The target was a bacterial glyceraldehyde 3-phosphate dehydrogenase NAD(P) binding domain-containing protein.

Target sequence: MLLMLMQHWREIVKIAINGFGRIGRSVFRILNNRENIDVVAINDIFDKGALTYLLKYDTVMGRFPEEVPLEGDILKTQSQSVKLLAELIQHLYLGRN

Starting minibinder: QSPSERRIRRLNLEIVERAIKLLSKGKVTPKDFPRFSESIGPKDDVIVLSFDKKGNFAIFRLN

Predicted starting complex, target first:
Amino acid sequence: MLLMLMQHWREIVKIAINGFGRIGRSVFRILNNRENIDVVAINDIFDKGALTYLLKYDTVMGRFPEEVPLEGDILKTQSQSVKLLAELIQHLYLGRN
Amino acid sequence: QSPSERRIRRLNLEIVERAIKLLSKGKVTPKDFPRFSESIGPKDDVIVLSFDKKGNFAIFRLN
């Protein structure tokens, strides 16, 4: 109900994920279940087919509960259409949390 | 679920909640991601969740 009561704020939060390892995939699963979130992009240099497969069959988080087709560079779920990028990005992680 | 898996889920939920809260309050510091921005276009309201291989993360606003 919290998000449904925020009628004075933006309805959709747009998120990009940089790094689609075990943590990034786990975060995506959480975001995919939120009605007010669009995951617009995922950036990782790893093979796009492999990223899709690891999302579907993640050994830590278990099987993803829906189909995850990869249509060109777009990873699709029932609620999301995510552009997969493979950009090399340097110096983003200076221990900031 | 193993204890490690439970800890990972808890951390990831905290990351998502923190990102949503910071975006709602306008507290997210802008950071220029030139190649990233060119690939997904100019998105003033995009929050970037960035993760390294060791589990460290950072939260940025695109632009």

Every structure and binding outcome here was computed rather than measured.

## Mutant 1

We began with R18A/I47V/L49W, which scored below the starting design. The mutant could not be placed reliably on the target, so we had only the old contacts to go on. On the binder's first strand, I47 and L49 had made backbone hydrogen bonds with target K14, A16 and N18, and L49 had rested against target I15. A bulky tryptophan may have crowded that pairing.

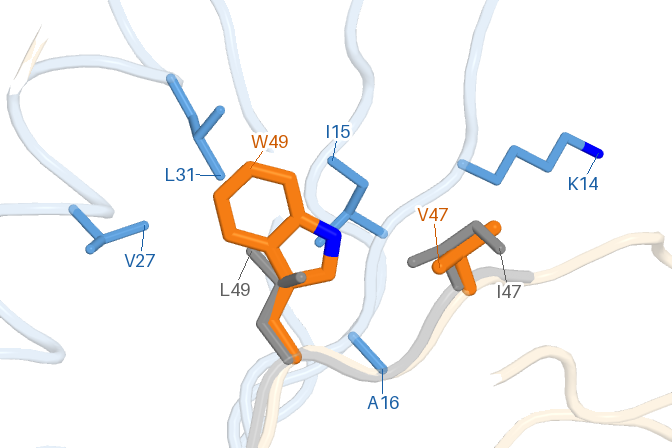
L49W and I47V beside target K14, I15 and A16, with old side chains gray, new ones orange and target residues blue. These views use one predicted model apiece and draw its polar contacts as dashes; only those that persist from model to model count as bonds in the text.

## Mutant 2

F33Y/F51Y/F60G underperformed the starting design in silico. On the first strand, Y51 kept the backbone bond to target N18 and the contacts with I23 and V27, but lost target I17 and G24. Perhaps its hydroxyl suited that nonpolar patch poorly. However, binder residue 33 also moved from target L92 to I89, and G60 gave up a slight contact with L92.

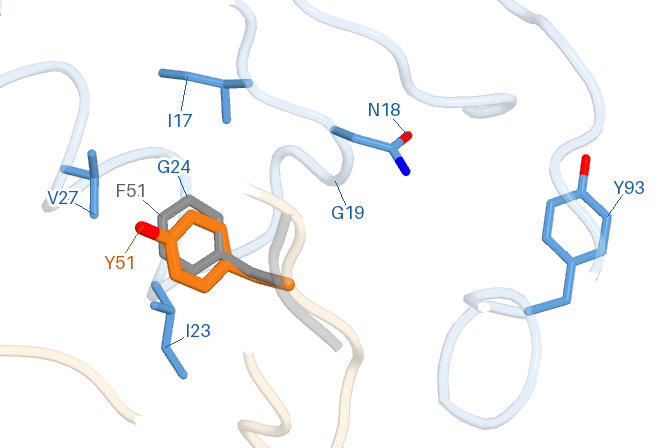
F51Y among target I17, N18, I23, G24 and V27.

## Mutant 3

With F51W/G55F/A58S, predicted binding was weaker than at the start, and no dependable complex emerged. Binder F51 had sat among target I17, I23, G24 and V27, while G55 on the second strand had grazed I23. Enlarging both may have overfilled that space.

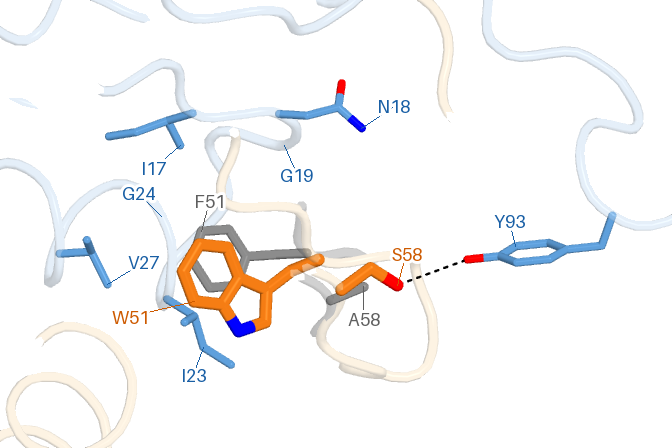
F51W and A58S with target I17, I23, V27 and Y93.

## Mutant 4

Next came E17S/R35E/I40M, which was expected to hurt the starting design. In the binder's second helix, M40 traded target L85 for A16, V40 and A41. E35 put a negative charge near target E87, and S17 in the first helix lost a faint contact with target R34. Both changes looked electrostatically unfavorable, though the contacts were marginal.

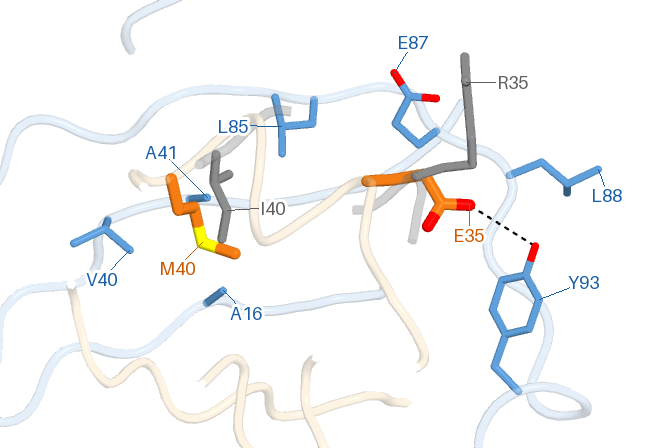
I40M and R35E near target A16, V40, A41, L85 and E87.

## Mutant 5

L13H/R18K/L23K was predicted to be harmless but no improvement, so the starting design stayed. All three replacements lay in the first helix. H13 loosened the contact with target I30, K23 let go of target V13, and residue 18 remained unengaged. Apparently those hydrophobic contacts contributed little at this stage.

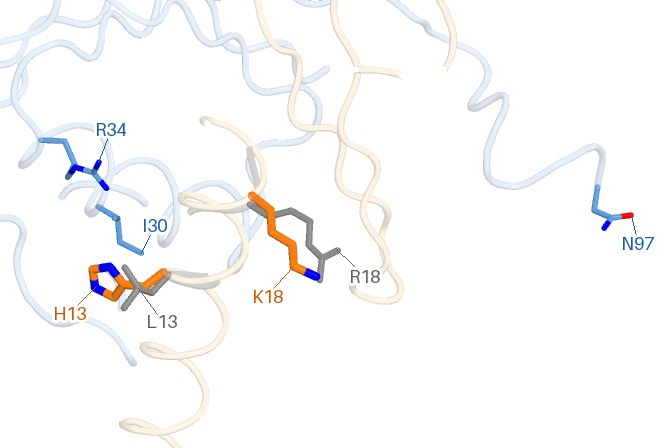
L13H and R18K with target I30, R34 and N97.

## Mutant 6

I20V/V48L/A58L scored below the starting design. The new leucines on the binder's strands reached target A16 and L94, while the shorter V20 in the first helix lost target I37. That loss may have outweighed the gains, but the contacts alone did not settle it.

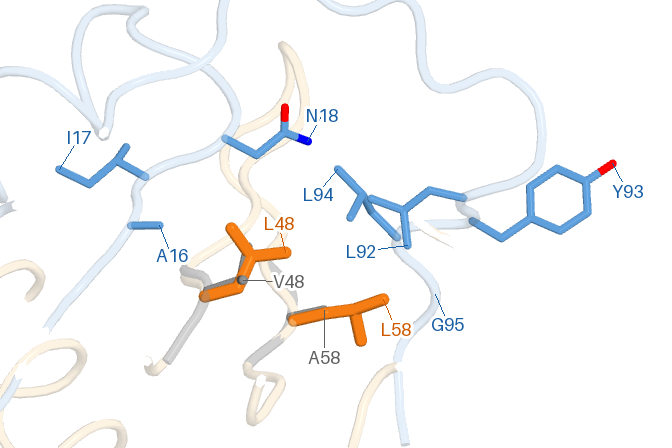
V48L and A58L beside target A16, N18 and L94.

## Mutant 7

L11R/I20L/S39R outperformed the starting design in silico and became the best design so far. In the second helix, R39 kept serine's backbone bond to target K83 and its contact with L85. Where serine had hydrogen-bonded to target E87, arginine lay against that glutamate and formed a salt bridge, a plausible source of the gain.

We could not credit it alone, though. Binder L20 moved from target I37 to I30, and binder N12 and I15 met target I23 as some other first-helix contacts dropped away. R11 found no lasting partner.

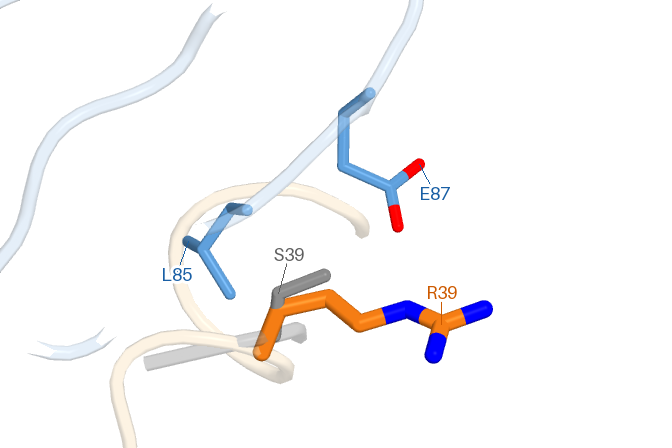
S39R next to target L85 and E87.

## Mutant 8

Predicted binding was far weaker when I8Q/R39E/L49I was added to mutant 7. Binder E39 formed a salt bridge with target K83, but also sat close to target E87, which suggested repulsion between like charges. Binder I49 preserved leucine's contacts, and Q8 only brushed target R22, leaving the charge reversal as the likeliest cause.

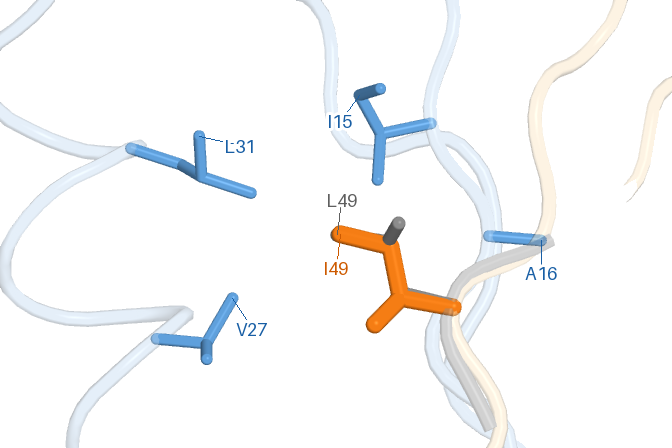
L49I with target I15, A16, V27 and L31.

## Mutant 9

L13D/I15T/F60S scored about level with mutant 7 and was not kept. In the first helix, T15 still touched target I23, and D13 lost only a glancing contact with target M61. Binder residues 60 and 33 both left target L92, while F51 regained target I17 and G24. These changes may have been minor, or may have cancelled out.

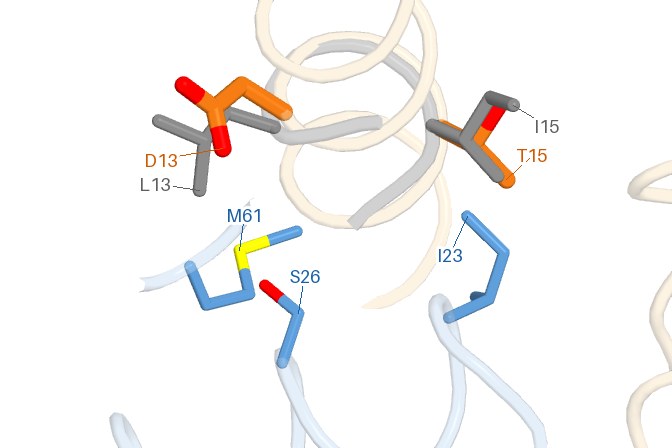
I15T and L13D near target I23, S26 and M61.

## Mutant 10

L23M/F36E/R39K was predicted to be very harmful to mutant 7, and its position on the target became uncertain. In the second helix, F36 had covered target A16, N43, L85 and I89. Burying a glutamate against that largely nonpolar surface would be costly. It seemed the main suspect, although the milder replacements at binder positions 23 and 39 could have contributed.

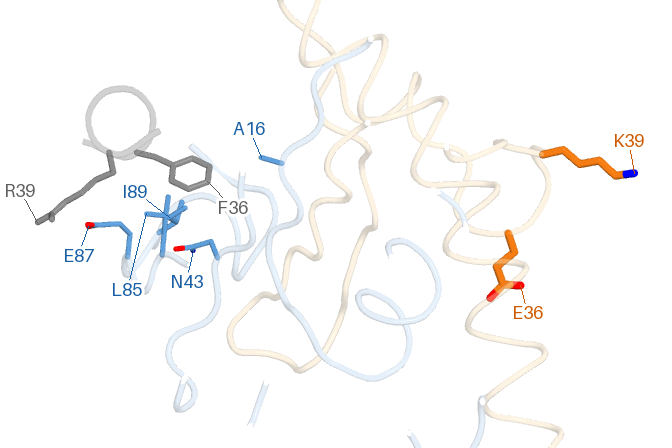
F36E and R39K, laid onto the earlier design's pose, with target A16, N43, L85, E87 and I89.

## Mutant 11

Against mutant 7, L20Q/I47V/D52A underperformed in silico. The polar Q20 left target I30 and merely skimmed R34, N36 and I37. On the first strand, V47 retained its backbone bonds but no longer reached target I15, and A52 lost a faint contact with target I23. Poorer hydrophobic packing was a reasonable explanation.

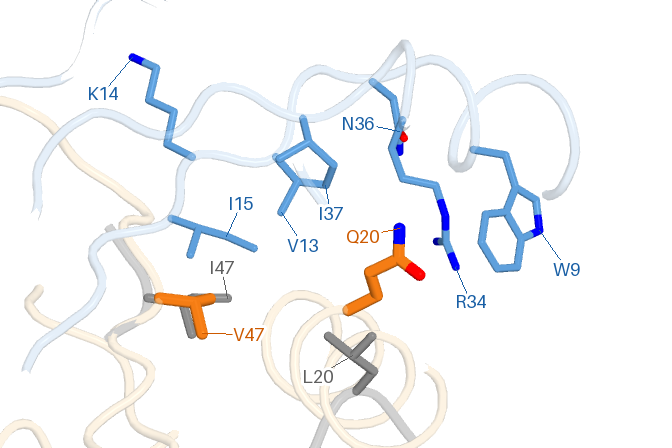
I47V and L20Q with target K14, I15, R34, N36 and I37.

## Mutant 12

I8L/R9H/D45I scored above mutant 7 and was carried forward. The binder shifted, with L8 in its first helix settling against target R22, and residue 9 moving from target V60 and M61 to I30. Binder E17 gained a salt bridge with target R34, and F51 recovered target I17 and G24. Loop residue 45 still hardly touched target K14, so the benefit may have come from reseating the helix.

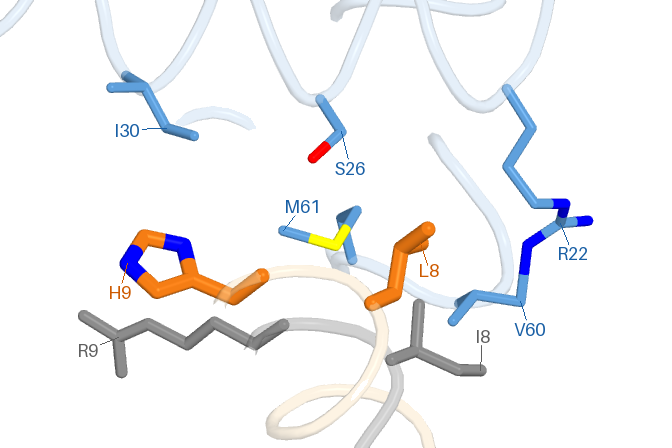
R9H and I8L near target R22, I30, V60 and M61, with the old binder laid onto the new pose.

## Mutant 13

E5Q/L8P/F60I was expected to hurt badly relative to mutant 12. Proline lacks the backbone hydrogen that a helix needs, so P8 probably distorted the first helix. The pose changed: binder residue 8 lost target R22, residue 5 lost target V60, and the salt bridge to target R34 broke. Binder I60 did reach target L92.

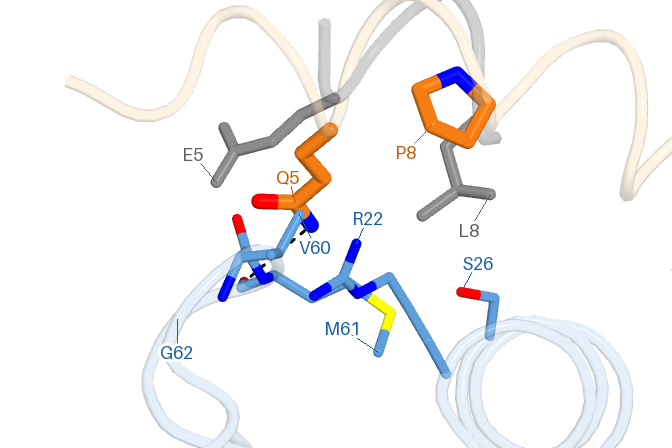
E5Q and L8P beside target R22, V60 and M61.

## Mutant 14

With H9R/N12Y/S24F, predicted binding was stronger than for mutant 12, making this the best design so far. The binder shifted again. Its N12 had hydrogen-bonded to target S26 and touched V27, whereas Y12 spread across target R22, I23 and V60. Further along the first helix, F24 reached target L5, M6 and W9, where serine had had no stable partner. The restored R9 met target M61.

Both aromatic rings plausibly helped by covering nonpolar surface, though neither was tested alone.

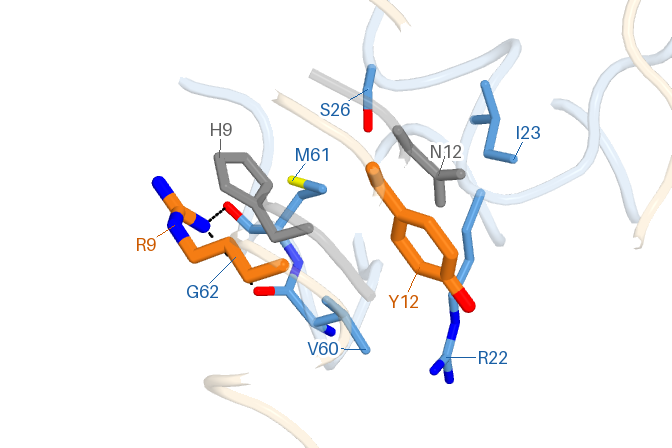
N12Y and H9R near target R22, I23, V60 and M61, with the old binder laid onto the new pose.

## Mutant 15

R35W/S50F/D52Y scored far below mutant 14. In the second helix, W35 gave up a salt bridge to target E87 and moved onto A16, N43, L85 and I89, much of it surface that binder F36 had covered. On the first strand, F50 lost serine's hydrogen bonds to target N18 and H91, and residue 52 went from target Y93 to L94. The large rings seemed to displace the binder at the cost of well-matched polar contacts.

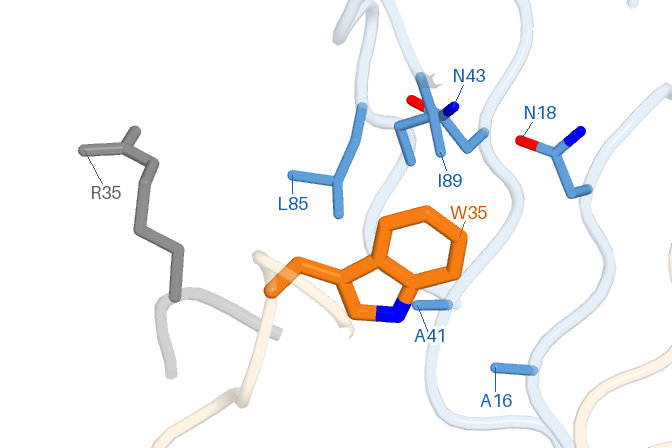
R35W among target A16, N43, L85 and I89, with the old binder laid onto the new pose.

## Mutant 16

Adding I45V/L49F/K54E to mutant 14 was predicted to be harmful. The local contacts did not explain why: F49 kept the strand bonds and still touched target I15, and the two loop residues stayed peripheral. The effect may have been indirect, since binder Y12 lost target R22 and V60.

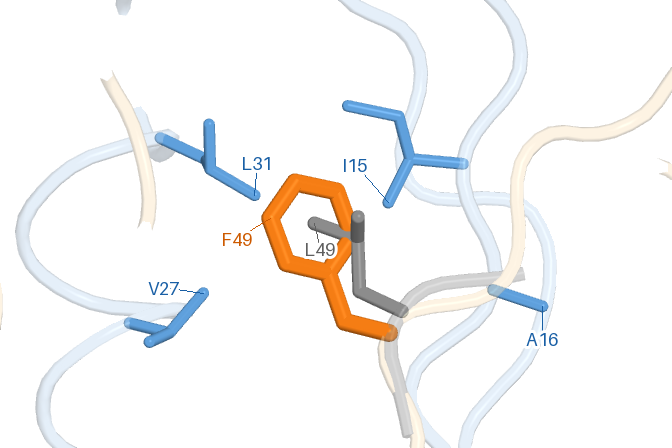
L49F beside target I15, A16, V27 and L31.

## Mutant 17

L8I/Y12N/F60Y greatly underperformed mutant 14 in silico. Binder N12 touched only target S26, where tyrosine had spanned R22, I23 and V60. Binder I8 held on to target V60, and residue 60 moved from target H91 to L92. This strengthened the case for tyrosine at position 12 without isolating it.

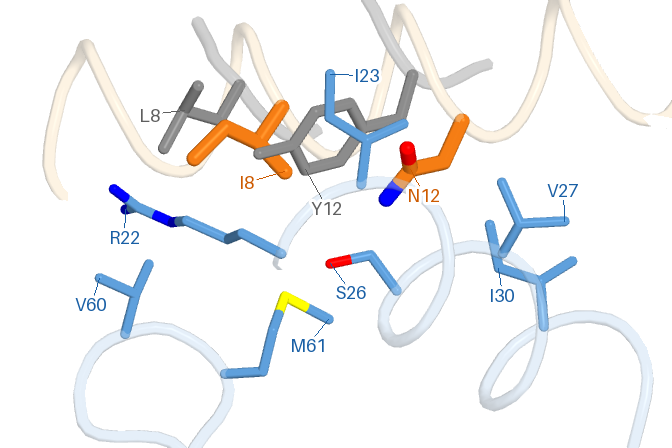
Y12N and L8I near target R22, I23, S26 and V60, with the old binder laid onto the new pose.

## What the predictions favored

The best design overall was mutant 14, with predicted binding far stronger than at the start. It carried I8L/L11R/N12Y/I20L/S24F/S39R/D45I.

Final sequence: QSPSERRLRRRYLEIVERALKLLFKGKVTPKDFPRFSERIGPKDIVIVLSFDKKGNFAIFRLN

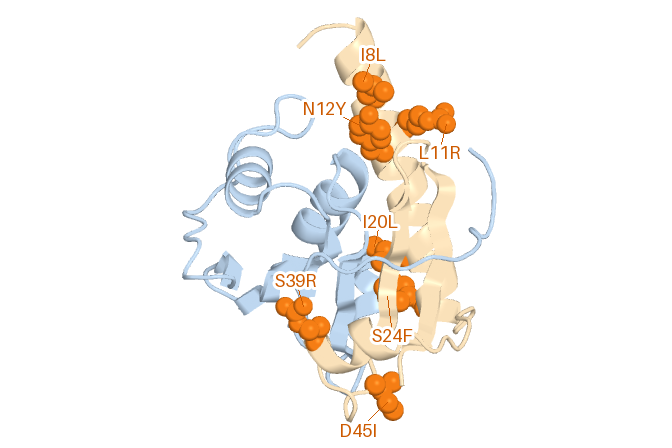
The whole final complex, with the target pale blue, the binder pale orange and side chains that differ from the start as orange spheres.

So what did this target want? Because replacements always came in groups, the lessons were inferences. The predictions favored a binder strand paired with the backbone of target K14, A16 and N18, carrying hydrophobic I47, L49 and F51 and a small, hydrogen-bonding S50. On the first helix, they favored aromatic rings: Y12 against target R22, I23 and V60, and F24 against target L5, M6 and W9. On the second helix, they favored nonpolar F36 and I40 around target L85, with R35 and R39 pairing with target E87.

Binder position 13 tolerated polar residues in the earlier designs. The changes to avoid, by these predictions, were acidic residues at binder positions 35, 36 and 39, bulkier side chains at 49 through 51, a shorter or polar residue at 20, and proline within the first helix.